# Design review: a nanobody against a Saprolegniaceae LYR protein

The target is the Complex 1 LYR protein domain-containing protein from Saprolegniaceae.

Target sequence: MAQQQKVLSLYRTMLRQAAQYENYTFRSYAQRRIKSDFHAKKSAAGAEAEAALAFGHDQLAILRRQVAISKLYPGEKSVMEGVRN

Starting nanobody, numbered sequentially rather than by an antibody scheme: EVQLVESGGGLVQPGGSLTLSCAASGFISDDDQVAWYRQAPGKKRELVAGIIPEFLGRYMDSVKGRFTISRDNAKNSVYLQMNSLRAEDTAVYYCATHSWVMDRVEEVWGQGTLVTVSS

Modelled complex:
């Protein structure tokens, strides 16, 4: 019971975080994948719920770092100034 | 699994420059984000600069104009050029990659390289 509510809350947090991703294509993709994973795991209990929580917390931390990168300030105006040879 | 190894840290005077390198043991996809983070003594690790899949360098406000992040796919390497260094830039610097793999995100971290800016 309490584990299922924690799983739901975690996935809602992940969706809220993904919504802040500035690139539309990645934002839409991330939200779709998170929703799909939630539907697959929403009835999890016991050990399955514990595994879903551990996985979800790890995923949220990484997602937050990815979103943070997208919100940093750009450098100079050139789109292709990164080294790509 | 890809491993990341940072190098180029050291002691430098304020106003000086350093180039940090991050060598990957294997291929880093163009679709991966790469970033530099730093952690000063007694502080939380903070994001310094990153490259998103659109190949734009992005920077925290306090280093914009002073630092430049770049990647060289032929060498599987990421660089951080640090100019006009200040005492507050003193930290252990970490390189990381962030990627989507199938239905999850993954990341790899280096062990860090120390940068000390001291007069």
């Amino acid at each position: 019971m309490a584990q299922q509510q924690k799983v739901l809350s975690l996935y809602r947090t992940m969706l809220r975080q993904a919504a802040q991703y500035e690139n539309y294509t990645f934002r839409s993709y991330a939200q779709r994948r998170i929703k799909s994973d939630f539907h697959a795991k929403k009835s999890a209990a016991g050990a399955e719920a514990e595994a879903a929580l551990a996985f979800g917390h790890d995923q949220l931390a990484i997602l937050r770092r990815q979103v943070a990168i997208s919100k940093l300030y750009p450098g100079e105006k050139s789109v292709m100034e990164g080294v790509r040879n | 699994e890809v491993q990341l190894v940072e190098s180029g840290g050291g002691l430098v005077q304020p106003g000086g420059s350093l180039t940090l390198s991050c060598a990957a043991s294997g291929f880093i996809s163009d679709d991966d984000q790469v970033a530099w983070y730093r952690q000063a003594p007694g502080k939380k690790r903070e994001l310094v600069a990153g490259i998103i899949p659109e190949f734009l360098g992005r920077y925290m406000d306090s280093v914009k104009g002073r630092f430049t992040i770049s990647r060289d796919n032929a060498k599987n390497s990421v660089y951080l050029q640090m100019n006009s260094l200040r005492a507050e830039d003193t930290a252990v610097y970490y390189c990381a990659t962030h990627s989507w793999v199938m239905d999850r995100v993954e990341e790899v971290w280096g062990q860090g390289t120390l940068v000390t800016v001291s007069s």

No experiment stands behind these structures or binding outcomes; all are computed predictions.

## Trial 1: p.Phe55Tyr

The binder bearing p.Phe55Tyr is predicted to stick to the target about as well as its parent, the starting design. Binder Phe55, in CDR2, only grazes target Arg84, and tyrosine finds no lasting contact, so the added hydroxyl appears to have no partner. Binder Trp100 also loses a hydrogen bond to target Gln66. The parent stays.

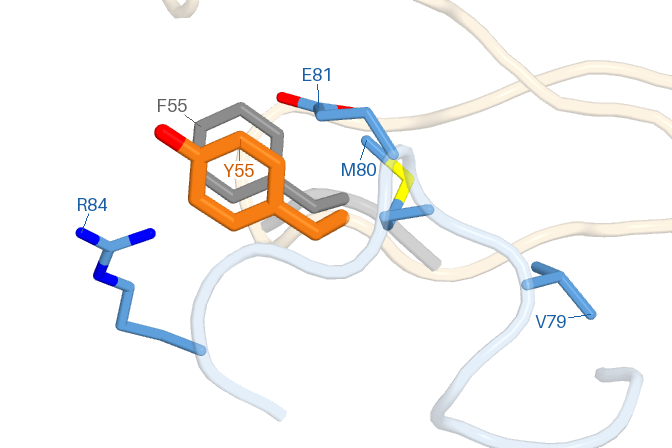
p.Phe55Tyr, with the old side chain in gray, the new one in orange, and target Val79, Met80, Glu81 and Arg84 in blue. Each close-up shows one of several predicted models, with close polar atoms joined by dashes; the text goes by what most predictions agree on, which may be fewer bonds.

## Trial 2: p.Gly57Thr

Against the target, the p.Gly57Thr variant is predicted to perform better than the parent. This CDR2 residue keeps its backbone hydrogen bond with target Gly75, while threonine adds a hydrogen bond to the backbone of target Glu76 and rests against Ser78. A small polar side chain plausibly secures this target loop as glycine cannot.

Elsewhere, binder Gln33 gains contacts with target Tyr21 and Gln66, and binder Trp100 with target Phe26, while binder Glu54 loses its hydrogen bond to target Asn23. The variant becomes the parent.

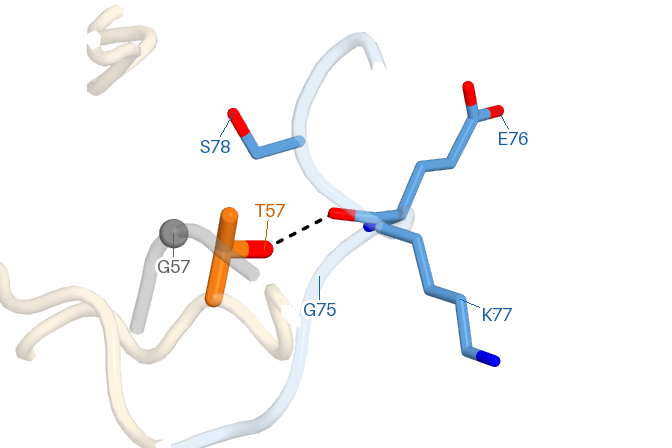
p.Gly57Thr beside target Gly75, Glu76, Lys77 and Ser78.

## Trial 3: p.Phe55His

The binder is altered by p.Phe55His, and its modelled grip stays much as it was. In this parent, binder Phe55 shares a backbone hydrogen bond with target Ser78, whereas histidine merely brushes Ser78 and Val79. Binder Gln33 lets go of target Tyr21, and binder Pro53 meets target Phe26. The choice of ring at binder position 55 seems to matter little, and phenylalanine is retained.

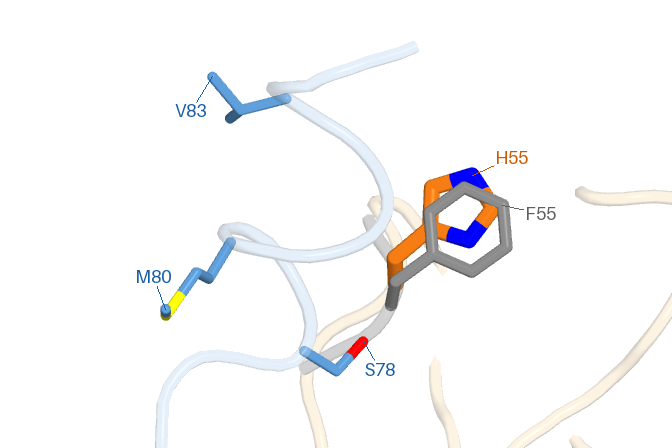
p.Phe55His with target Ser78, Met80 and Val83.

## Trial 4: p.Gln33Ala + p.Arg58Ile

Modelling p.Gln33Ala + p.Arg58Ile suggests far poorer binding. In the parent, CDR1 Gln33 hydrogen-bonds to target Tyr21 and Gln66 and touches Ile69. CDR2 Arg58 bonds to the backbone of target Ser70 and lies against Leu72 and Pro74. The variant cannot be placed reliably on the target, so its contacts are unknown. Losing two long, hydrogen-bonding side chains is a plausible cause, but neither replacement can be blamed alone. Both are dropped.

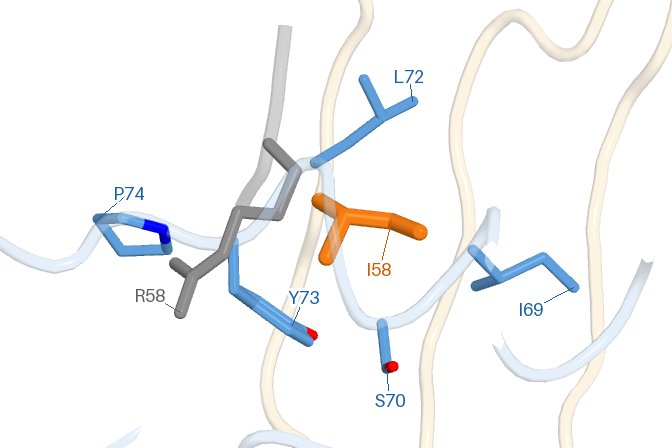
p.Arg58Ile with target Ile69, Ser70, Leu72, Tyr73 and Pro74.

## Trial 5: p.Tyr59Glu + p.Asp103Gly

The p.Tyr59Glu + p.Asp103Gly variant is expected to bind far less tightly than the parent. CDR2 Tyr59 pairs its backbone with target Tyr73 and covers Gly75, while CDR3 Asp103 only skims target Arg33 and Gln59. No trustworthy bound arrangement emerges for the variant. Glutamate may be a poor substitute for a ring against the target loop, or glycine may slacken CDR3; the trial does not separate these explanations. The parent stays.

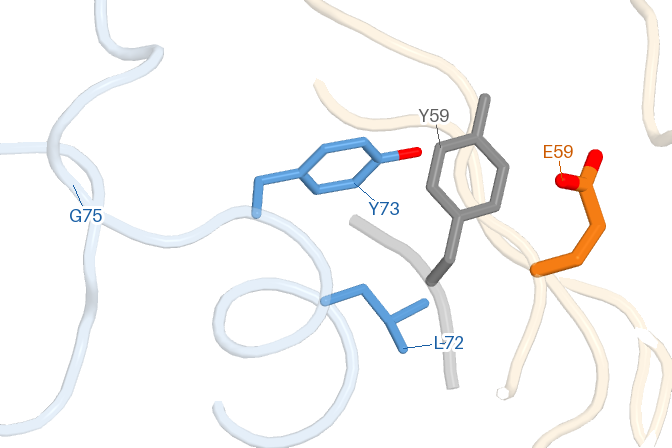
p.Tyr59Glu with target Leu72, Tyr73 and Gly75.

## Trial 6: p.His98Trp + p.Val105Leu

The binder bearing p.His98Trp + p.Val105Leu is predicted to stick better than the parent. Both CDR3 positions face a target helix. Binder His98 touches target Arg65, Gln66 and Ile69, and tryptophan keeps the latter two, perhaps covering them more fully with its larger ring. Binder Leu105 retains the backbone hydrogen bond to target Gln59, and its packing shifts from Gln59 and Ile62 to Ile62, Leu63 and Gln66.

Binder Pro53 and Glu54 also engage target Asn23, while binder Gln33 releases target Tyr21 and Ile69. This trial alone cannot apportion the gain, and both replacements are carried forward.

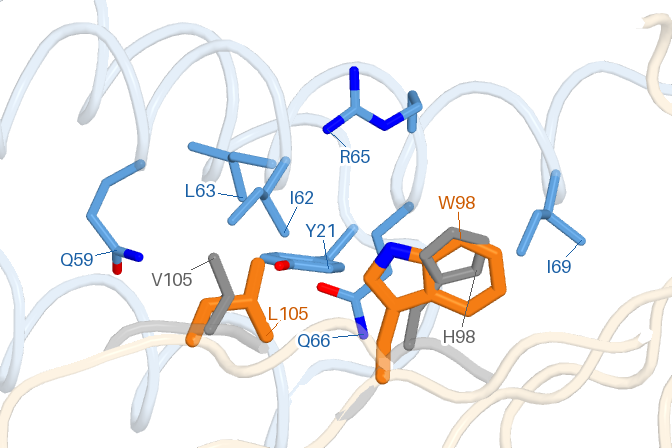
p.His98Trp + p.Val105Leu with target Gln59, Ile62, Leu63, Arg65, Gln66 and Ile69.

## Trial 7: p.Tyr59Phe

In the predictions, the p.Tyr59Phe variant performs on par with the parent. Phenylalanine preserves both the backbone hydrogen bond with target Tyr73 and the contact with Gly75, which suggests that the hydroxyl is dispensable. Binder Trp98 gains contact with target Arg65, and framework Lys64 loses its bond to the backbone of target Pro74. Tyrosine is retained.

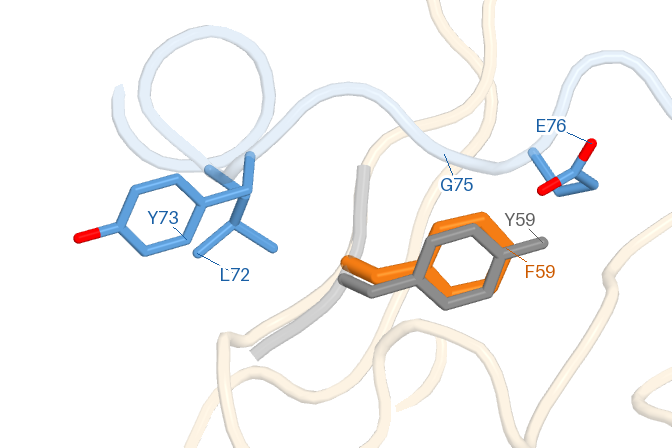
p.Tyr59Phe with target Leu72, Tyr73, Gly75 and Glu76.

## Trial 8: p.Glu107Asp

The binder is altered by p.Glu107Asp, and its predicted grip loosens greatly. CDR3 Glu107 lies against target Ile62 and Arg65 and forms a salt bridge with the arginine. Aspartate keeps the bridge and the isoleucine contact but no longer packs along the arginine, and binder Glu54 loses its bond to target Asn23. With charge conserved, reach seems to matter, although these small changes hardly explain so large a loss. The parent stays.

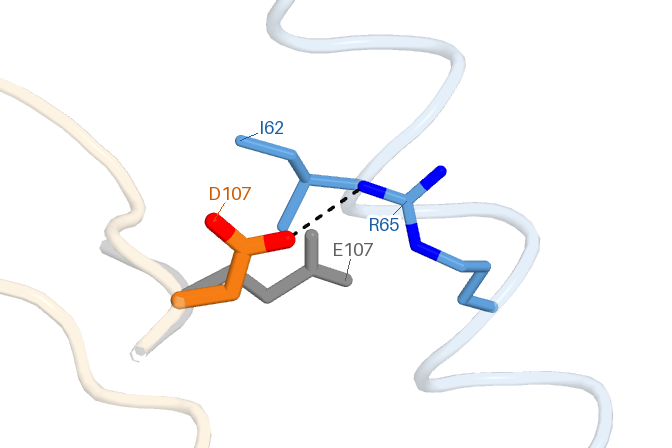
p.Glu107Asp with target Ile62 and Arg65.

## Trial 9: p.Met102Pro

Modelling p.Met102Pro suggests better binding. Before and after, this CDR3 residue hydrogen-bonds to target Arg33 through its backbone, and the only new contact is between binder Trp98 and target Arg65. The contacts therefore explain little. Proline restricts backbone rotation and may hold the loop in a shape that suits the target. The variant becomes the parent.

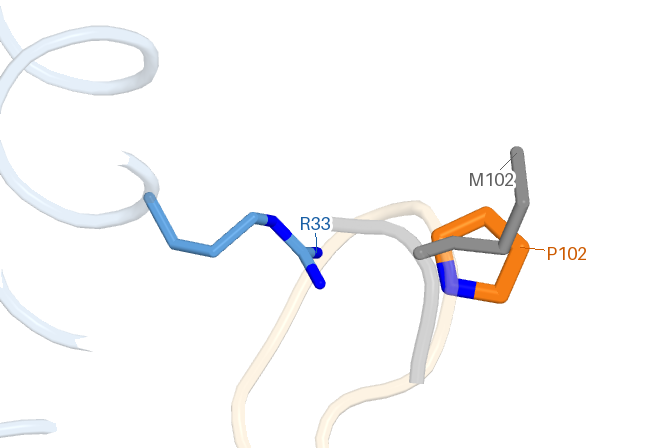
p.Met102Pro beside target Arg33.

## Trial 10: p.Arg104Val

Taken alone, p.Arg104Val is expected to make binding far weaker than the parent's. Both side chains at this CDR3 position rest on target Phe55. Binder Asp31 gains contact with target Phe26 and binder Arg58 leaves target Ile69, neither of which clearly accounts for the drop. Valine branches next to the backbone and might distort the loop. It is not kept.

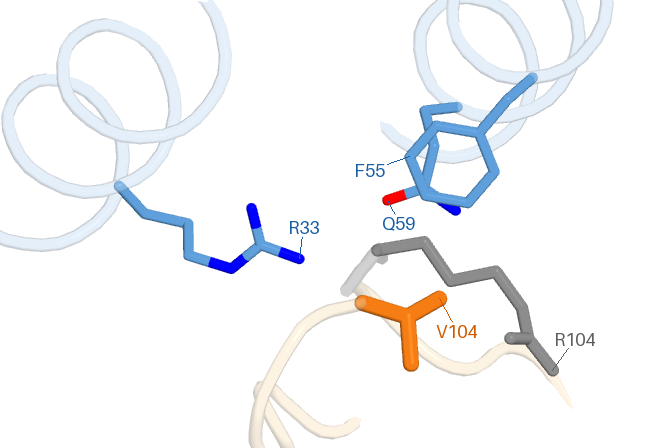
p.Arg104Val with target Arg33, Phe55 and Gln59.

## Trial 11: p.Arg104Gly

The binder bearing p.Arg104Gly is predicted to stick about as well as the parent. Glycine gives up target Phe55 and only grazes Arg33 and Gln59, while binder Trp98 loses target Arg65. Since the side chain can go altogether, valine's penalty more likely reflects its shape or backbone preference than the missing charge. Arginine is retained.

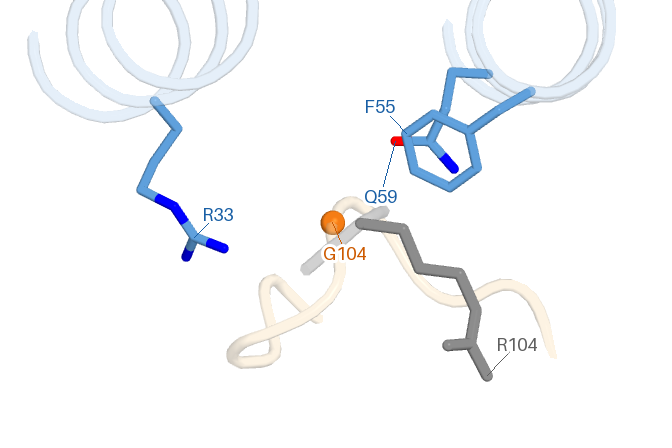
p.Arg104Gly with target Arg33, Phe55 and Gln59.

## Trial 12: p.Gln33Leu + p.Trp100Phe

Against the target, the p.Gln33Leu + p.Trp100Phe variant is computed to perform far worse than the parent. Binder Leu33 keeps target Phe26 and Gln66 and adds Tyr21 and Ile69. In CDR3, Phe100 meets the same target residues as tryptophan: Phe26, Tyr29, Ala30 and Arg33. Binder Arg58 and Trp98 lose target Ile69 and Arg65, respectively.

The smaller ring may fill its helical patch less completely, but the two replacements are confounded here. Neither is kept.

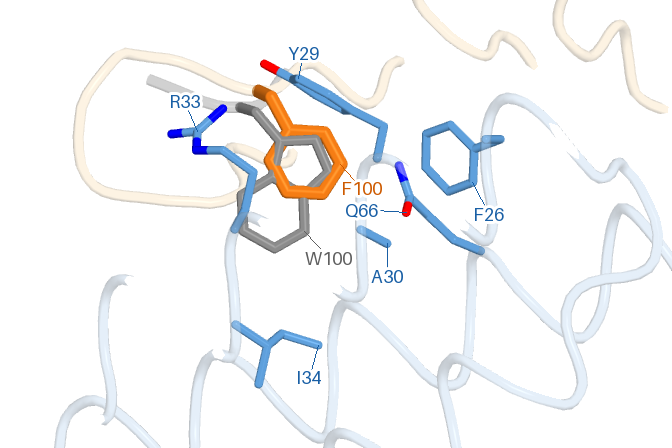
p.Trp100Phe with target Phe26, Tyr29, Ala30, Arg33, Ile34 and Gln66.

## Trial 13: p.Asp103Pro

The binder is altered by p.Asp103Pro, and its modelled grip loosens sharply. Aspartate only skims target Arg33 and Phe55, and proline is similarly peripheral near Arg33 and Asp37. However, neighbouring binder Val101 and Pro102 both lose their backbone hydrogen bonds to target Arg33. A second consecutive proline probably bends CDR3 away from that arginine. The parent stays.

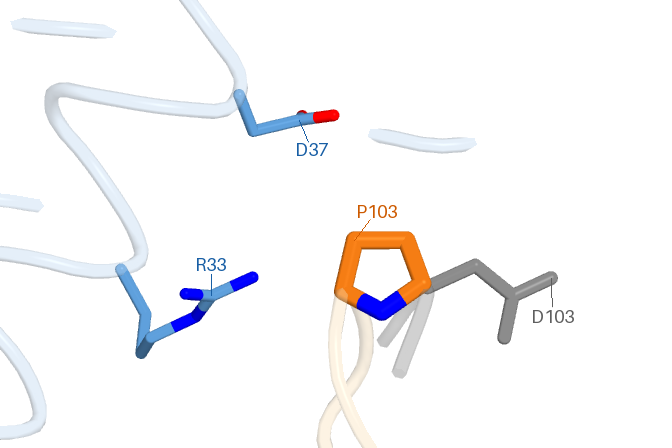
p.Asp103Pro with target Arg33 and Asp37.

## Trial 14: p.Gln33Met

Modelling p.Gln33Met suggests essentially unchanged binding. Methionine keeps target Phe26 and Gln66 and adds Tyr21 and Ile69, without evident benefit. Leucine reaches the same residues in trial 12, which points toward p.Trp100Phe as the costly replacement there. That remains an inference, because flexible methionine may fit where branched leucine does not. Glutamine is retained.

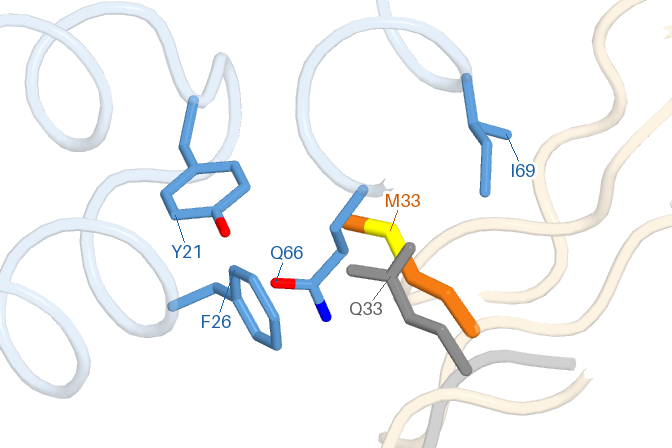
p.Gln33Met with target Tyr21, Phe26, Gln66 and Ile69.

## Trial 15: p.Leu105Val

By prediction, the p.Leu105Val variant may well bind as tightly as the parent. Restoring valine keeps the backbone bond to target Gln59 and the contact with Ile62, but gives up Leu63 and Gln66. Among other shifts, binder Gln33 gains a hydrogen bond to target Gln66, and binder Arg58 loses a salt bridge with target Glu22. The result suggests that p.His98Trp supplies most of the gain in trial 6, although the binder now also carries Pro102. Leucine is retained.

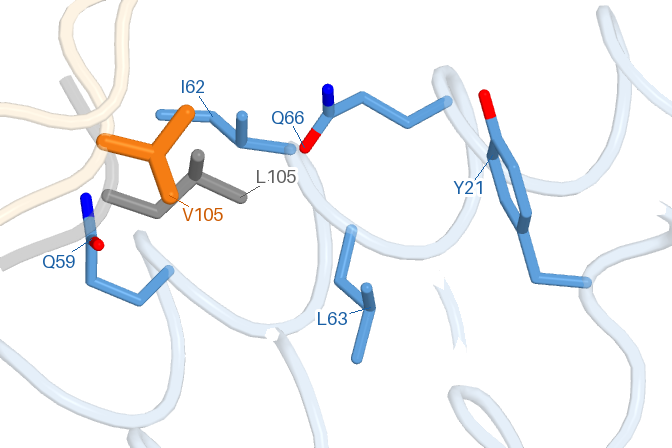
p.Leu105Val with target Tyr21, Gln59, Ile62, Leu63 and Gln66.

## Trial 16: p.Pro53Leu

The binder bearing p.Pro53Leu is predicted to stick less well than the parent. CDR2 Pro53 nestles against target Asn23 and Phe26, whereas leucine makes only glancing contact with Asn23. Binder Leu56 also loses target Lys77. The compact proline ring probably both fits this spot and shapes the loop beyond it. The parent stays.

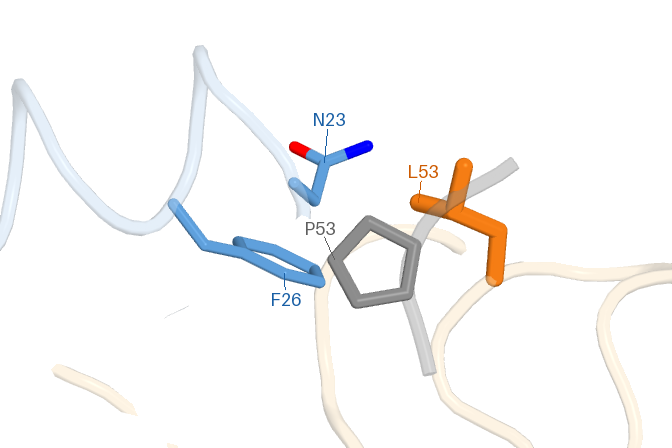
p.Pro53Leu with target Asn23 and Phe26.

## The resulting design

The best design is the trial 9 variant, carrying p.Gly57Thr + p.His98Trp + p.Met102Pro + p.Val105Leu. It is predicted to bind far better than the start, with moderate confidence in the modelled interface.

Final sequence: EVQLVESGGGLVQPGGSLTLSCAASGFISDDDQVAWYRQAPGKKRELVAGIIPEFLTRYMDSVKGRFTISRDNAKNSVYLQMNSLRAEDTAVYYCATWSWVPDRLEEVWGQGTLVTVSS

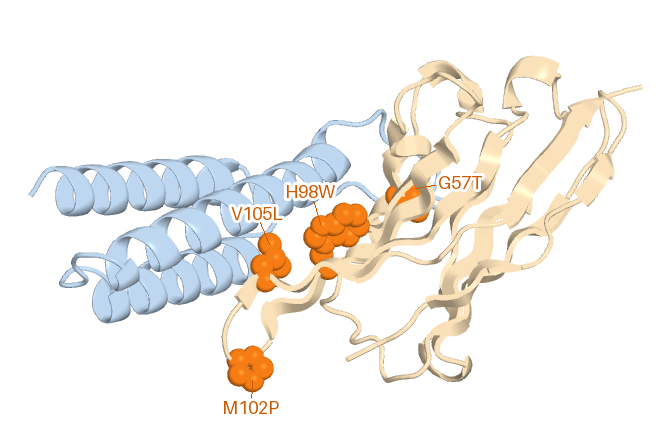
The final complex, with the target in pale blue, the binder in pale orange and side chains that differ from the start as orange spheres.

## What this target wants from a binder

Along the target's helices, the predictions favor large aromatic side chains in CDR3: Trp98 against target Arg65, Gln66 and Ile69, and probably Trp100 against target Phe26, Tyr29, Ala30 and Arg33. They also favor the full length of binder Glu107 beside target Arg65, and binder Pro102 where the backbone bonds to target Arg33. Either leucine or valine serves at binder position 105.

In CDR2, they favor compact Pro53 against target Asn23 and Phe26, Thr57 along the target loop around Gly75, and tyrosine or phenylalanine at binder position 59. Binder position 55 accepts each ring tried, and position 33 accepts glutamine or methionine.

The predictions argue against shortening binder Glu107, and against proline at binder position 103, valine at 104 or leucine at 53. They also disfavor p.Gln33Ala + p.Arg58Ile, p.Tyr59Glu + p.Asp103Gly and p.Gln33Leu + p.Trp100Phe, each tested only as a pair. Keeping the same contact partners does not ensure the same predicted binding, and the shape of CDR3 appears to matter even where its side chains scarcely meet the target.